# Antibody substitutions against SsrA-binding protein

Target, SsrA-binding protein: MAPVLENRRARHDYEILETYEAGIALKGTEVKSLRAGKVDFTGSFARFEDGELYLENLYIAPYEKGSYANVDPRRKRKLLLHKHELRRLLGKVEQKGLTLVPLKIYFNERGYAKVLLGLARGKKAYEKRREDKKEAVRRALEEL

Starting antibody, numbered sequentially along each chain: VH: QVQLVQSGAEVKKPGASVKVSCKASGYTFTSHEDHWVRQAPGQGLEWMGEILTFAGATNYNEKFKSRVTMTRDTSTSTVYMELSSLRSEDTAVYYCARYNYVTRRYLWGQGTTVTVSS VL: DIQMTQSPSSLSASVGDRVTITCRASQGIYSDLAWYQQKPGKAPKLLIYSASTLDTGVPSRFSGSGSGTDFTFTISSLQPEDIATYYCQQNYSSLLTFGQGTKLEIK

Backbone model:
């Protein structure tokens, strides 16, 4: 049975505002690696390019027999959503401080790979602590 | 207000199967993680597995993997857990629990008592 | 799998006492921990999520603290209705795990 692959760091790093399920365009060797659980979410995110949505920087390990079918393990991969969802996401992602991050990768009953995307903002406590530090430094400098 | 409503109590003999349902009432969001957790009499909470509602993708606790099947019917907003080859130690209350990514909270069903006796 | 070690397994205290229950994770889980109260014959009831945030309607005598691997649940002044079994649950991974529970009784 194919695994459900979880981006655990996303829960820590982000406040999730909405979720979307997308298809993902994969090469056959990449599907085999995902079914074996050989993925790394570190640094991955989704971004629009020329009206299409792509998952960037996702590591999928090369397939072990793969010299004939090798692909860049971190190549960008097209995400598949309904057009109305793409338009909604484009408008929201252009808002300051928002990003799209992969939460999980899994396979549906028909065997198609799916990505659960989170529309996300940097975690409030983390961002607030950084802003509080910057404000404290700014205030200290102003008193001089 | 969303509630998870589970099917009624079941009495089974060893070797039989049981299928418990869990239905969301009210409005449901686009994607859910639905979990099944059981509790034997006088015992703690034991995770059995999860199902991702839209895709139907499952992830099972290894202890139950050979005997458990989780499914869903998207048209009725219902999730099912089936446990086969029942033993007396499978006597427990079975709960469904739904995770919400935005609130980071679990919503629990009322529980379904399954009694396995010879 | 992330193991949750909860202590004590049982506790007896008087009304008005401060009660403390601890939970340790086998690896760092940041603040992704919940505390539940369960009364006989009922589903677990969420009290605290994200280690320290009280759920809506939960009395202020309940509190939680901690991060990383070590977490504490406190009842500042025990009430008769607090007789229950309490569980911690990690929420860092969807492979859910629970502490073994703490049975709380009134002397």
């Amino acid at each position: 049975m194919a695994p459900v692959l979880e981006n655990r760091r996303a829960r820590h790093d982000y406040e999730i505002l909405e979720t979307y399920e997308a298809g993902i365009a994969l090469k056959g060797t990449e599907v085999k690696s995902l079914r074996a659980g050989k993925v790394d979410f570190t640094g991955s995110f989704a971004r629009f390019e020329d009206g299409e949505l792509y998952l960037e920087n996702l590591y999928i390990a090369p397939y072990e027999k793969g010299s004939y079918a090798n692909v860049d393990p971190r190549r960008k991969r097209k995400l598949l959503l309904h057009k109305h969802e793409l338009r909604r996401l484009l408008g929201k992602v252009e808002q300051k401080g928002l990003t799209l991050v992969p939460l999980k990768i899994y396979f549906n009953e028909r065997g198609y790979a799916k990505v659960l995307l989170g529309l996300a903002r940097g975690k409030k406590a983390y961002e607030k602590r950084r802003e509080d530090k910057k404000e404290a430094v700014r205030r200290a400098l102003e008193e001089l | 207000q969303v509630q998870l409503v589970q099917s009624g109590a079941e009495v089974k003999k060893p070797g039989a199967s049981v299928k418990v349902s869990c239905k969301a009432s009210g409005y449901t969001f686009t994607s859910h993680e639905d979990h099944w957790v059981r509790q034997a009499p006088g015992q703690g909470l034991e995770w059995m597995g999860e199902i991702l509602t839209f895709a139907g993708a499952t992830n099972y606790n290894e202890k139950f993997k050979s005997r458990v099947t989780m499914t869903r019917d998207t048209s009725t907003s219902t999730v099912y857990m089936e446990l086969s080859s029942l033993r007396s130690e499978d006597t427990a209350v079975y709960y469904c629990a739904r995770y919400n990514y935005v609130t980071r909270r679990y919503l629990w069903g009322q529980g379904t008592t399954v009694t396995v006796s010879s | 799998d992330i193991q949750m070690t909860q202590s004590p397994s049982s506790l007896s205290a008087s009304v008005g006492d401060r009660v403390t229950i601890t939970c340790r994770a086998s690896q760092g889980i940041y603040s992704d921990l919940a505390w539940y109260q369960q009364k006989p014959g009922k589903a677990p009831k969420l009290l605290i999520y994200s280690a320290s945030t009280l759920d809506t309607g939960v009395p202020s005598r309940f509190s939680g603290s901690g991060s990383g691997t070590d977490f504490t649940f406190t009842i500042s002044s025990l009430q008769p209705e607090d007789i229950a079994t309490y569980y911690c649950q990690q929420n860092y991974s969807s492979l859910l795990t629970f502490g073994q529970g703490t049975k709380l009784e009134i002397k």

All structures and effects on binding here are a model's predictions, plausible perhaps, but not measured.

## Mutant 1

The substitutions are valine in place of both heavy Ala57 and Tyr101, and methionine in place of light Gln27. On the target, the alanine meets Tyr106, the tyrosine lies against Ile16, Thr19, Leu103 and Leu116, and the glutamine grazes Arg8.

This mutant is expected to be a weaker binder, so the start remains the working design. Heavy Val101 only brushes target Thr19 and Leu103, the pose shifts, and salt bridges from heavy Glu33 to target Arg11 and heavy Glu50 to target Lys104 break. The other substituted positions keep their contacts, suggesting that the missing ring is responsible.

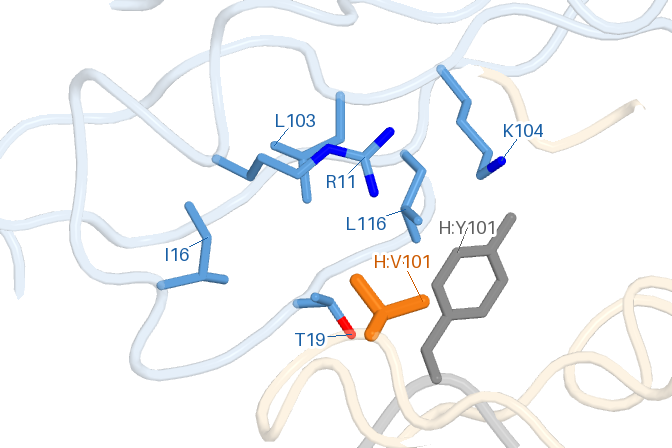
Valine (orange) in place of heavy Tyr101 (gray), with target Ile16, Thr19, Leu103 and Leu116 (blue). The close-ups each come from a single predicted structure, whose polar contacts are dashed; a bond that most other predictions lack is treated as absent in the text.

## Mutant 2

The heavy chain takes tyrosine in place of Phe54 and Arg104, and glycine in place of Tyr101. The phenylalanine touches target Glu21, the arginine sits near like-charged target Lys123, and Tyr101 covers the patch around target Leu103.

A much weaker binder is expected. No reliable pose emerges, perhaps because glycine uncovers that patch and loosens the loop.

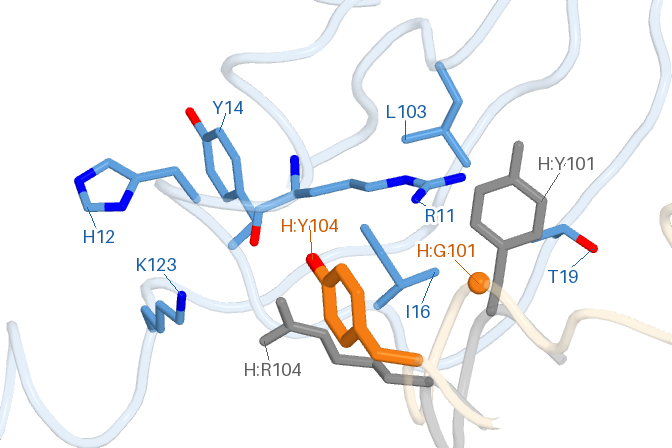
Glycine and tyrosine in place of heavy Tyr101 and Arg104, overlaid on the earlier pose, with target Leu103 and Lys123.

## Mutant 3

Tyrosine in place of heavy Arg104 returns, with alanine in place of heavy Val102 and glycine in place of light Ser94. The valine contacts target Leu17, and the serine hydrogen-bonds to target Glu6 and Lys104.

The prediction is a far weaker binder, with no clear placement. Losing both nonpolar contact and the serine hydroxyl may outweigh any relief of charge repulsion.

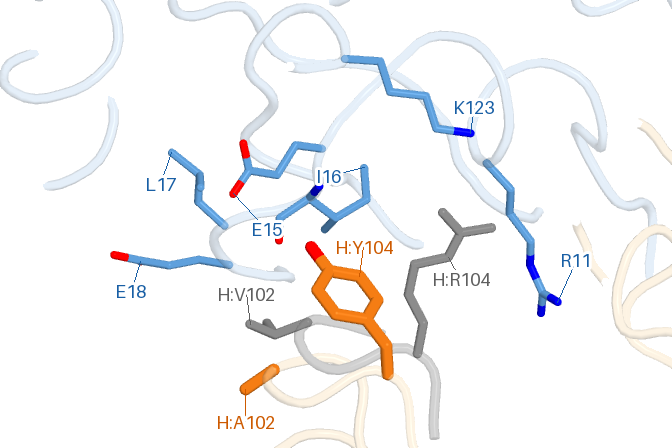
Alanine and tyrosine in place of heavy Val102 and Arg104, overlaid on the earlier pose, with target Leu17 and Lys123.

## Mutant 4

This mutant has leucine in place of heavy Ser31, isoleucine in place of heavy Val102, and arginine in place of light Leu95. On the target, the old serine skims Thr19 and Leu116, the valine meets Leu17, and the old leucine grazes Arg8.

It is expected to be a stronger binder and becomes the working design. Heavy Leu31 nestles against target Thr19, Tyr20 and Leu116, while heavy Phe54 gains target Tyr106 and Leu116. Heavy Ile102 still meets target Leu17, and light Arg95 makes no lasting contact. Fuller nonpolar packing is a likely reason, though no substitution is tested alone.

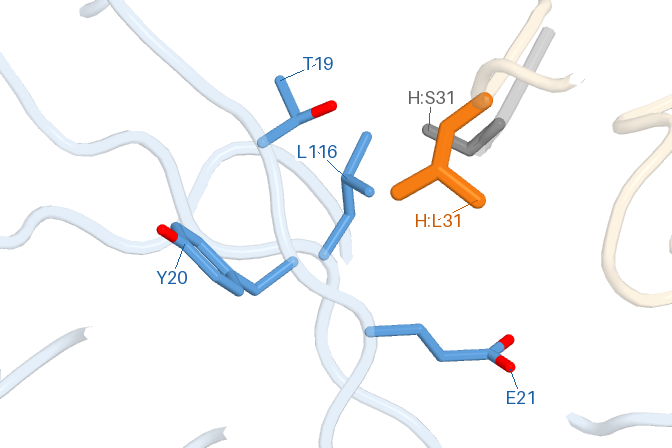
Leucine in place of heavy Ser31, with target Thr19, Tyr20 and Leu116.

## Mutant 5

Serine in place of heavy Leu31 accompanies isoleucine in place of heavy Ala55 and glutamate in place of light Ser93. The leucine covers target Tyr20, the alanine fits against target Tyr106 and Asn108, and Ser93 hydrogen-bonds to target Glu6.

The model expects a much weaker binder and cannot position it reliably. Lost packing, crowding by isoleucine and repulsion between glutamates could all contribute.

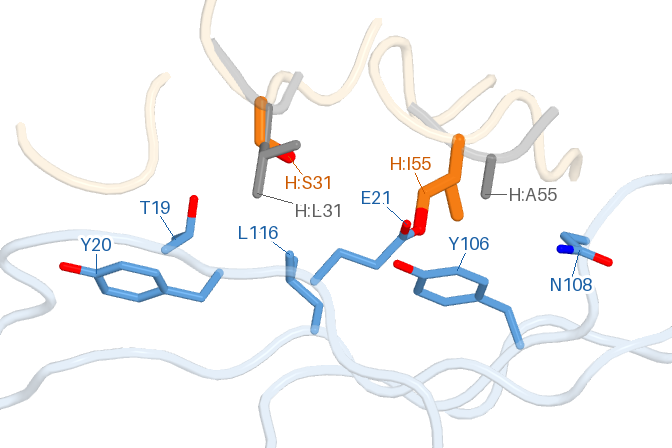
Serine and isoleucine in place of heavy Leu31 and Ala55, with target Tyr20, Tyr106 and Asn108.

## Mutant 6

The heavy chain receives asparagine in place of Gly56, histidine in place of Ile102, and tyrosine in place of Arg104. On the target, the originals respectively graze Glu109, contact Leu17 and hydrogen-bond to the Arg11 backbone.

A far weaker binder is expected, its pose uncertain. Polar histidine may suit target Leu17 poorly, and arginine's hydrogen bond may be missed.

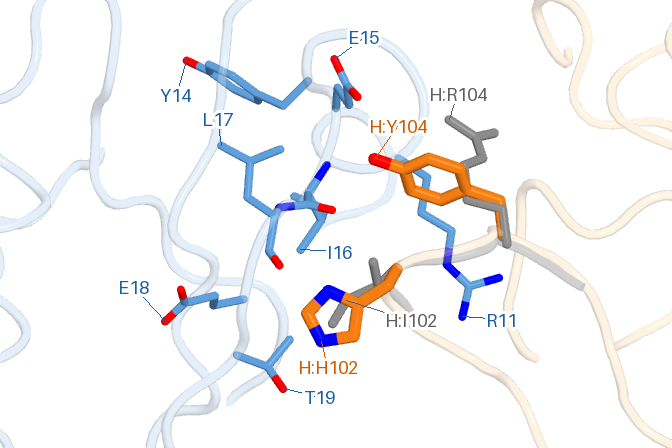
Histidine and tyrosine in place of heavy Ile102 and Arg104, overlaid on the earlier pose, with target Arg11 and Leu17.

## Mutant 7

Three heavy-chain neighbours change: phenylalanine in place of Ala57, glutamine in place of Thr58, and methionine in place of Asn59. On the target, the originals respectively meet Tyr106, skim Ala2 and Val4, and rest on Val4.

This is expected to be a much weaker binder. No dependable pose forms, possibly because the larger side chains overfill the space.

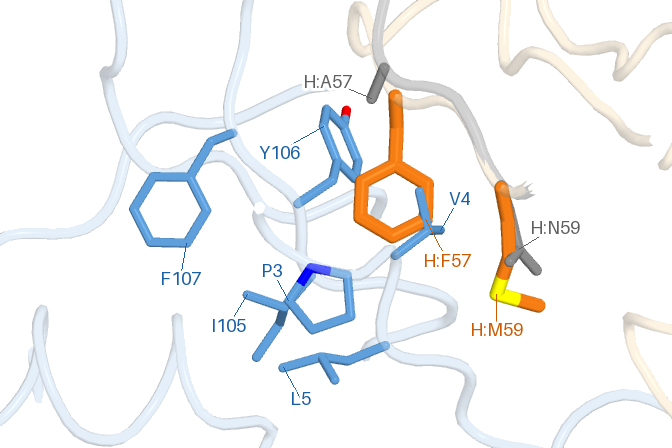
Phenylalanine and methionine in place of heavy Ala57 and Asn59, overlaid on the earlier pose, with target Val4 and Tyr106.

## Mutant 8

Glycine in place of heavy Arg104 joins leucine in place of light Asp32 and aspartate in place of light Ser93. On the target, the arginine bonds to Arg11, the old aspartate grazes Arg11 and His12, and the serine contacts Glu6 and Arg8.

The expectation is a far weaker binder. It docks differently, with light Leu32 against target Tyr126 and heavy Gly104 lacking a steady partner. Losing polar anchors probably destabilizes the earlier arrangement.

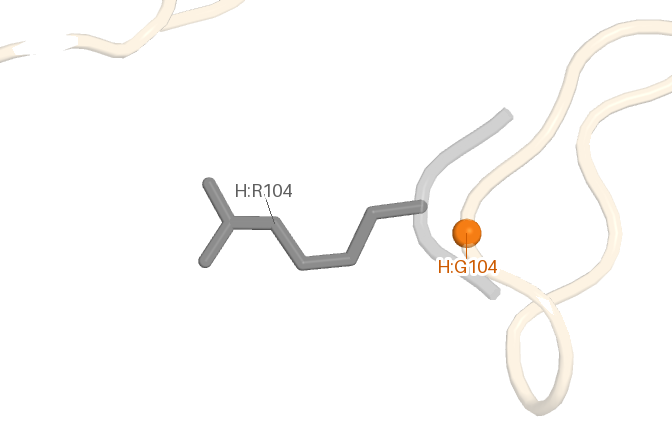
Glycine in place of heavy Arg104, with the old binder overlaid on the new pose.

## Mutant 9

Here we have glutamine in place of heavy Leu31, arginine in place of heavy Leu52, and leucine in place of light Asp32. Leu31 covers target Tyr20, Leu52 touches target Val4, Lys104 and Tyr106, and Asp32 skims target Arg11.

A much weaker binder is predicted, without a settled pose. Arginine might repel target Lys104, while glutamine offers less nonpolar surface.

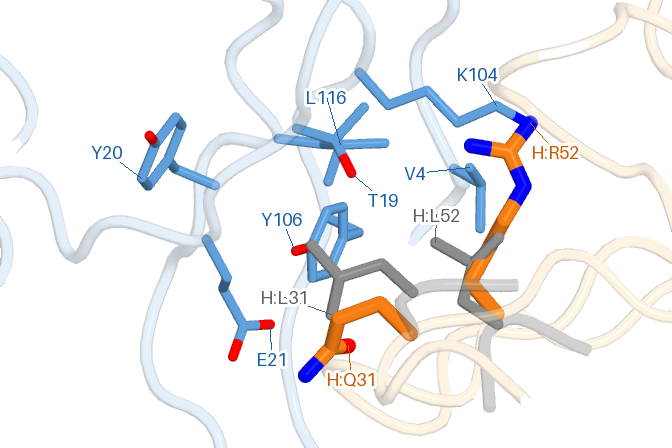
Glutamine and arginine in place of heavy Leu31 and Leu52, overlaid on the earlier pose, with target Tyr20 and Lys104.

## Mutant 10

The substitutions are alanine in place of heavy Thr58, tryptophan in place of heavy Arg104, and arginine in place of light Ser94. Thr58 grazes target Val4, Arg104 bonds to target Arg11, and Ser94 bridges target Glu6 and Lys104.

This mutant is expected to be a far weaker binder, and its placement is unresolved. Bulky replacements plausibly disrupt those hydrogen bonds.

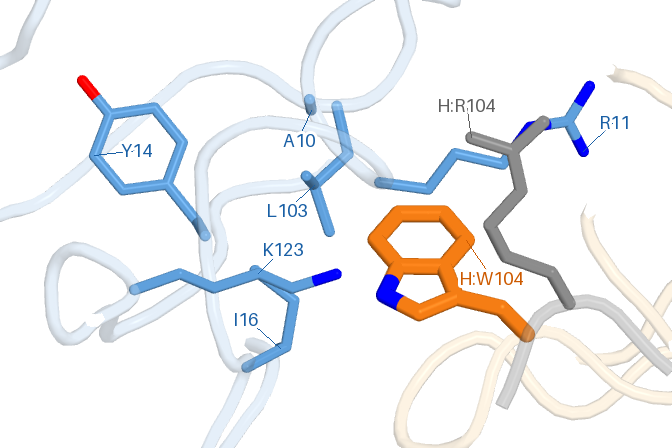
Tryptophan in place of heavy Arg104, with target Arg11 and Lys123.

## Mutant 11

Asparagine in place of heavy Phe54 comes with valine in place of heavy Ala57 and tyrosine in place of light Ser93. Both heavy residues lean on target Tyr106, and the serine bonds to target Glu6.

The model expects a much weaker binder, with no trustworthy pose. Since heavy Val57 keeps its contact in mutant 1, suspicion falls more on the other two substitutions.

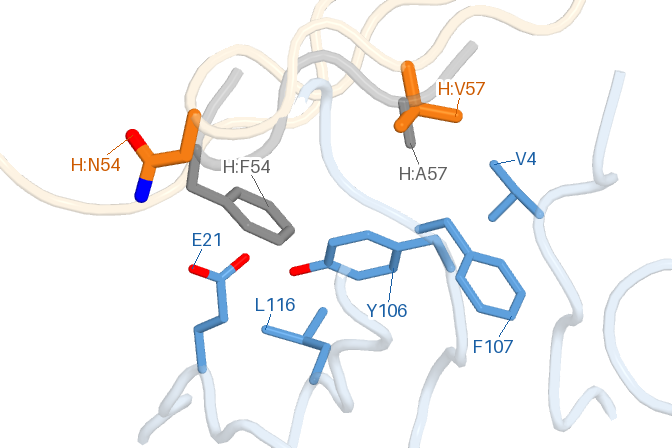
Asparagine and valine in place of heavy Phe54 and Ala57, with target Tyr106 and Leu116.

## Mutant 12

This one carries histidine in place of heavy Phe54 and phenylalanine in place of heavy Ala57, both beside target Tyr106. It adds serine in place of light Asp32, which brushes target Arg11 and His12.

A far weaker binder is expected, with uncertain docking. Added polarity and bulk around target Tyr106 may spoil the fit.

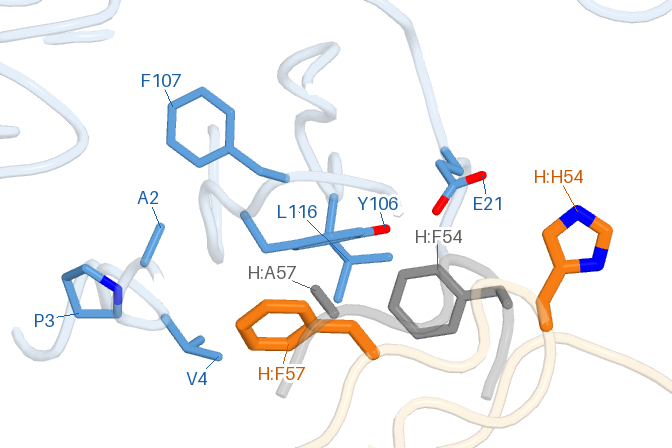
Histidine and phenylalanine in place of heavy Phe54 and Ala57, with target Val4 and Tyr106.

## Mutant 13

Next come leucine in place of heavy Phe54, aspartate in place of heavy Tyr106, and alanine in place of light Ser94. On the target, the originals respectively cover Tyr106 and Leu116, graze Arg11, and bond to Glu6 and Lys104.

The predicted result is a much weaker binder lacking a definite pose. Losing either ring, or the serine hydroxyl, could explain it.

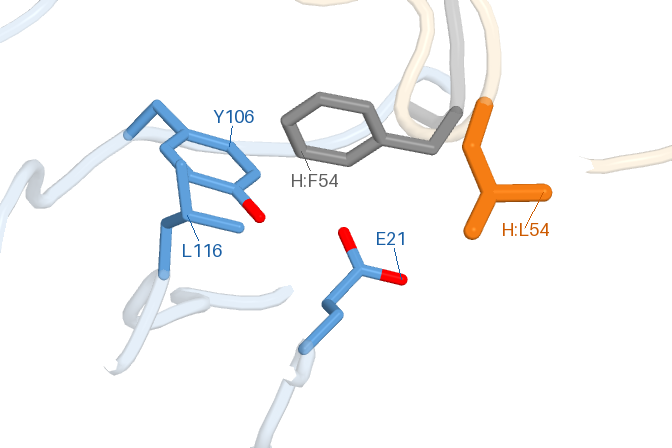
Leucine in place of heavy Phe54, overlaid on the earlier pose, with target Glu21, Tyr106 and Leu116.

## Mutant 14

Isoleucine in place of heavy Leu31 joins arginine in place of heavy Tyr99 and glutamine in place of light Tyr92. The originals rest against target Tyr20, Arg11 and Arg8, respectively.

This is expected to be a far weaker binder, and the model cannot place it securely. Both target arginines lose aromatic partners, and one may now face a repelling charge.

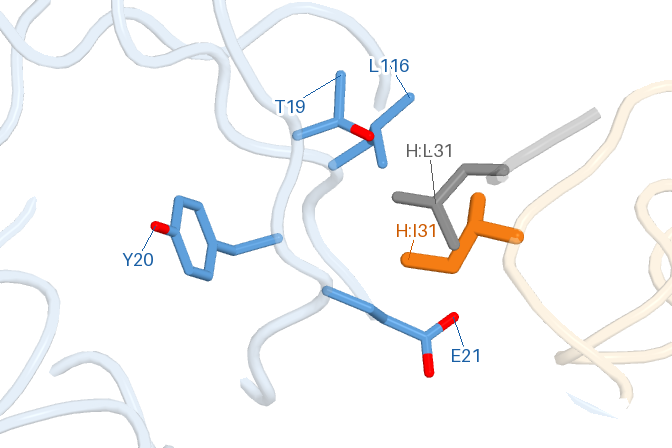
Isoleucine in place of heavy Leu31, with target Thr19, Tyr20 and Leu116.

## Mutant 15

The substitutions are glycine in place of heavy Thr30, alanine in place of heavy Thr53, and threonine in place of light Asn91. Neither old threonine consistently touches the target, whereas the asparagine hydrogen-bonds to target Arg11.

A stronger binder is expected, and all three enter the working design. Light Thr91 merely brushes target Arg11, heavy Glu33 adds packing against target Lys104, and heavy Tyr101 trades target Lys104 for Leu103. These contacts do not readily explain the gain.

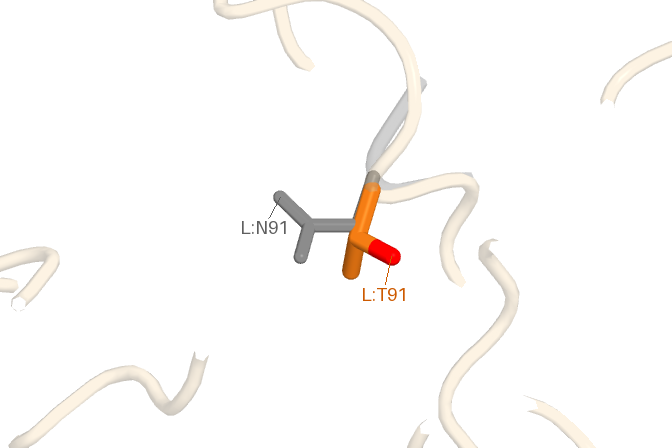
Threonine in place of light Asn91, with the old binder overlaid on the new pose.

## Mutant 16

The heavy chain takes isoleucine in place of Leu52, phenylalanine in place of Tyr101, and threonine in place of Ile102. On the target, the first position touches Lys104 and Tyr106, the second Thr19, Leu103 and Leu116, and the third Leu17 and Glu18.

The mutant is expected to be a much weaker binder. Heavy Phe101 retains the ring's contacts, but heavy Ile52 loses target Lys104 and heavy Thr102 loses target Glu18. Heavy Leu31 and Phe54 also release target Thr19 and Tyr106, respectively, so small packing losses may add up.

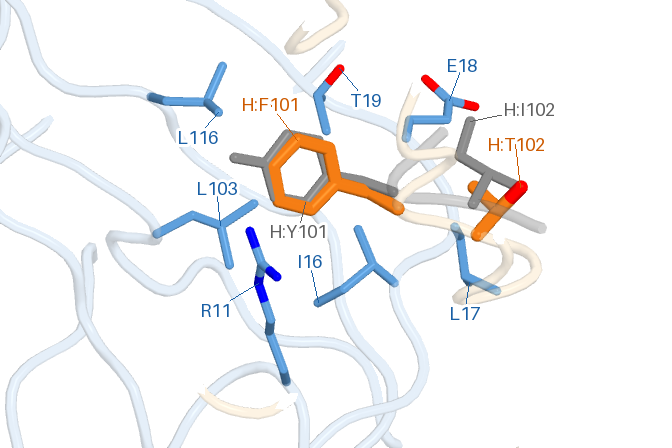
Phenylalanine and threonine in place of heavy Tyr101 and Ile102, with target Leu17, Thr19 and Leu103.

## What this target wants

The best design is mutant 15, which also carries the substitutions of mutant 4 and is expected to be a far stronger binder than the start.

Its sequence: VH: QVQLVQSGAEVKKPGASVKVSCKASGYTFGLHEDHWVRQAPGQGLEWMGEILAFAGATNYNEKFKSRVTMTRDTSTSTVYMELSSLRSEDTAVYYCARYNYITRRYLWGQGTTVTVSS VL: DIQMTQSPSSLSASVGDRVTITCRASQGIYSDLAWYQQKPGKAPKLLIYSASTLDTGVPSRFSGSGSGTDFTFTISSLQPEDIATYYCQQTYSSRLTFGQGTKLEIK

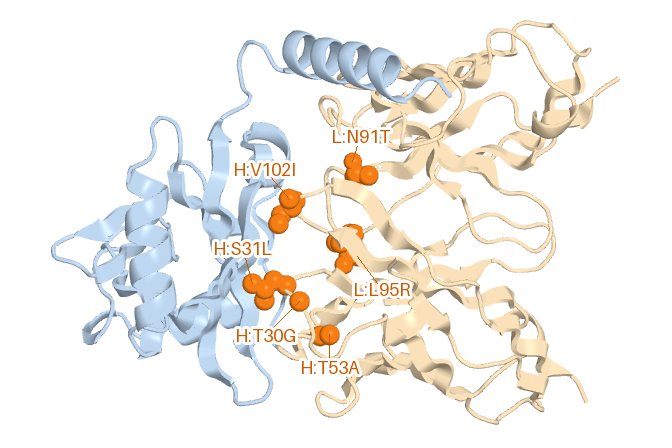
The final complex, with the target pale blue, the binder pale orange and substituted side chains as orange spheres.

Because substitutions come in groups, preferences at single positions are inferences. The predictions favor broad packing across the target's strands: aromatic heavy Phe54 and Tyr101 around target Tyr106, Leu116 and Leu103, supported by aliphatic heavy Leu31, Leu52 and Ile102, with small residues at heavy 55 and 57.

They also favor acidic heavy Glu33 and Glu50 facing target Lys104, basic heavy Arg72 facing target Glu109, and small hydroxyl-bearing light Ser93 and Ser94 at target Glu6. Heavy Tyr99 and light Tyr92 supply rings for target Arg11 and Arg8.

The predictions argue against crowding target Tyr106, putting positive charge near target Lys104 or Arg11, and shrinking the contacting rings. Heavy Arg104 also seems worth keeping: despite the nearby like charge, every mutant replacing it is expected to be a much weaker binder.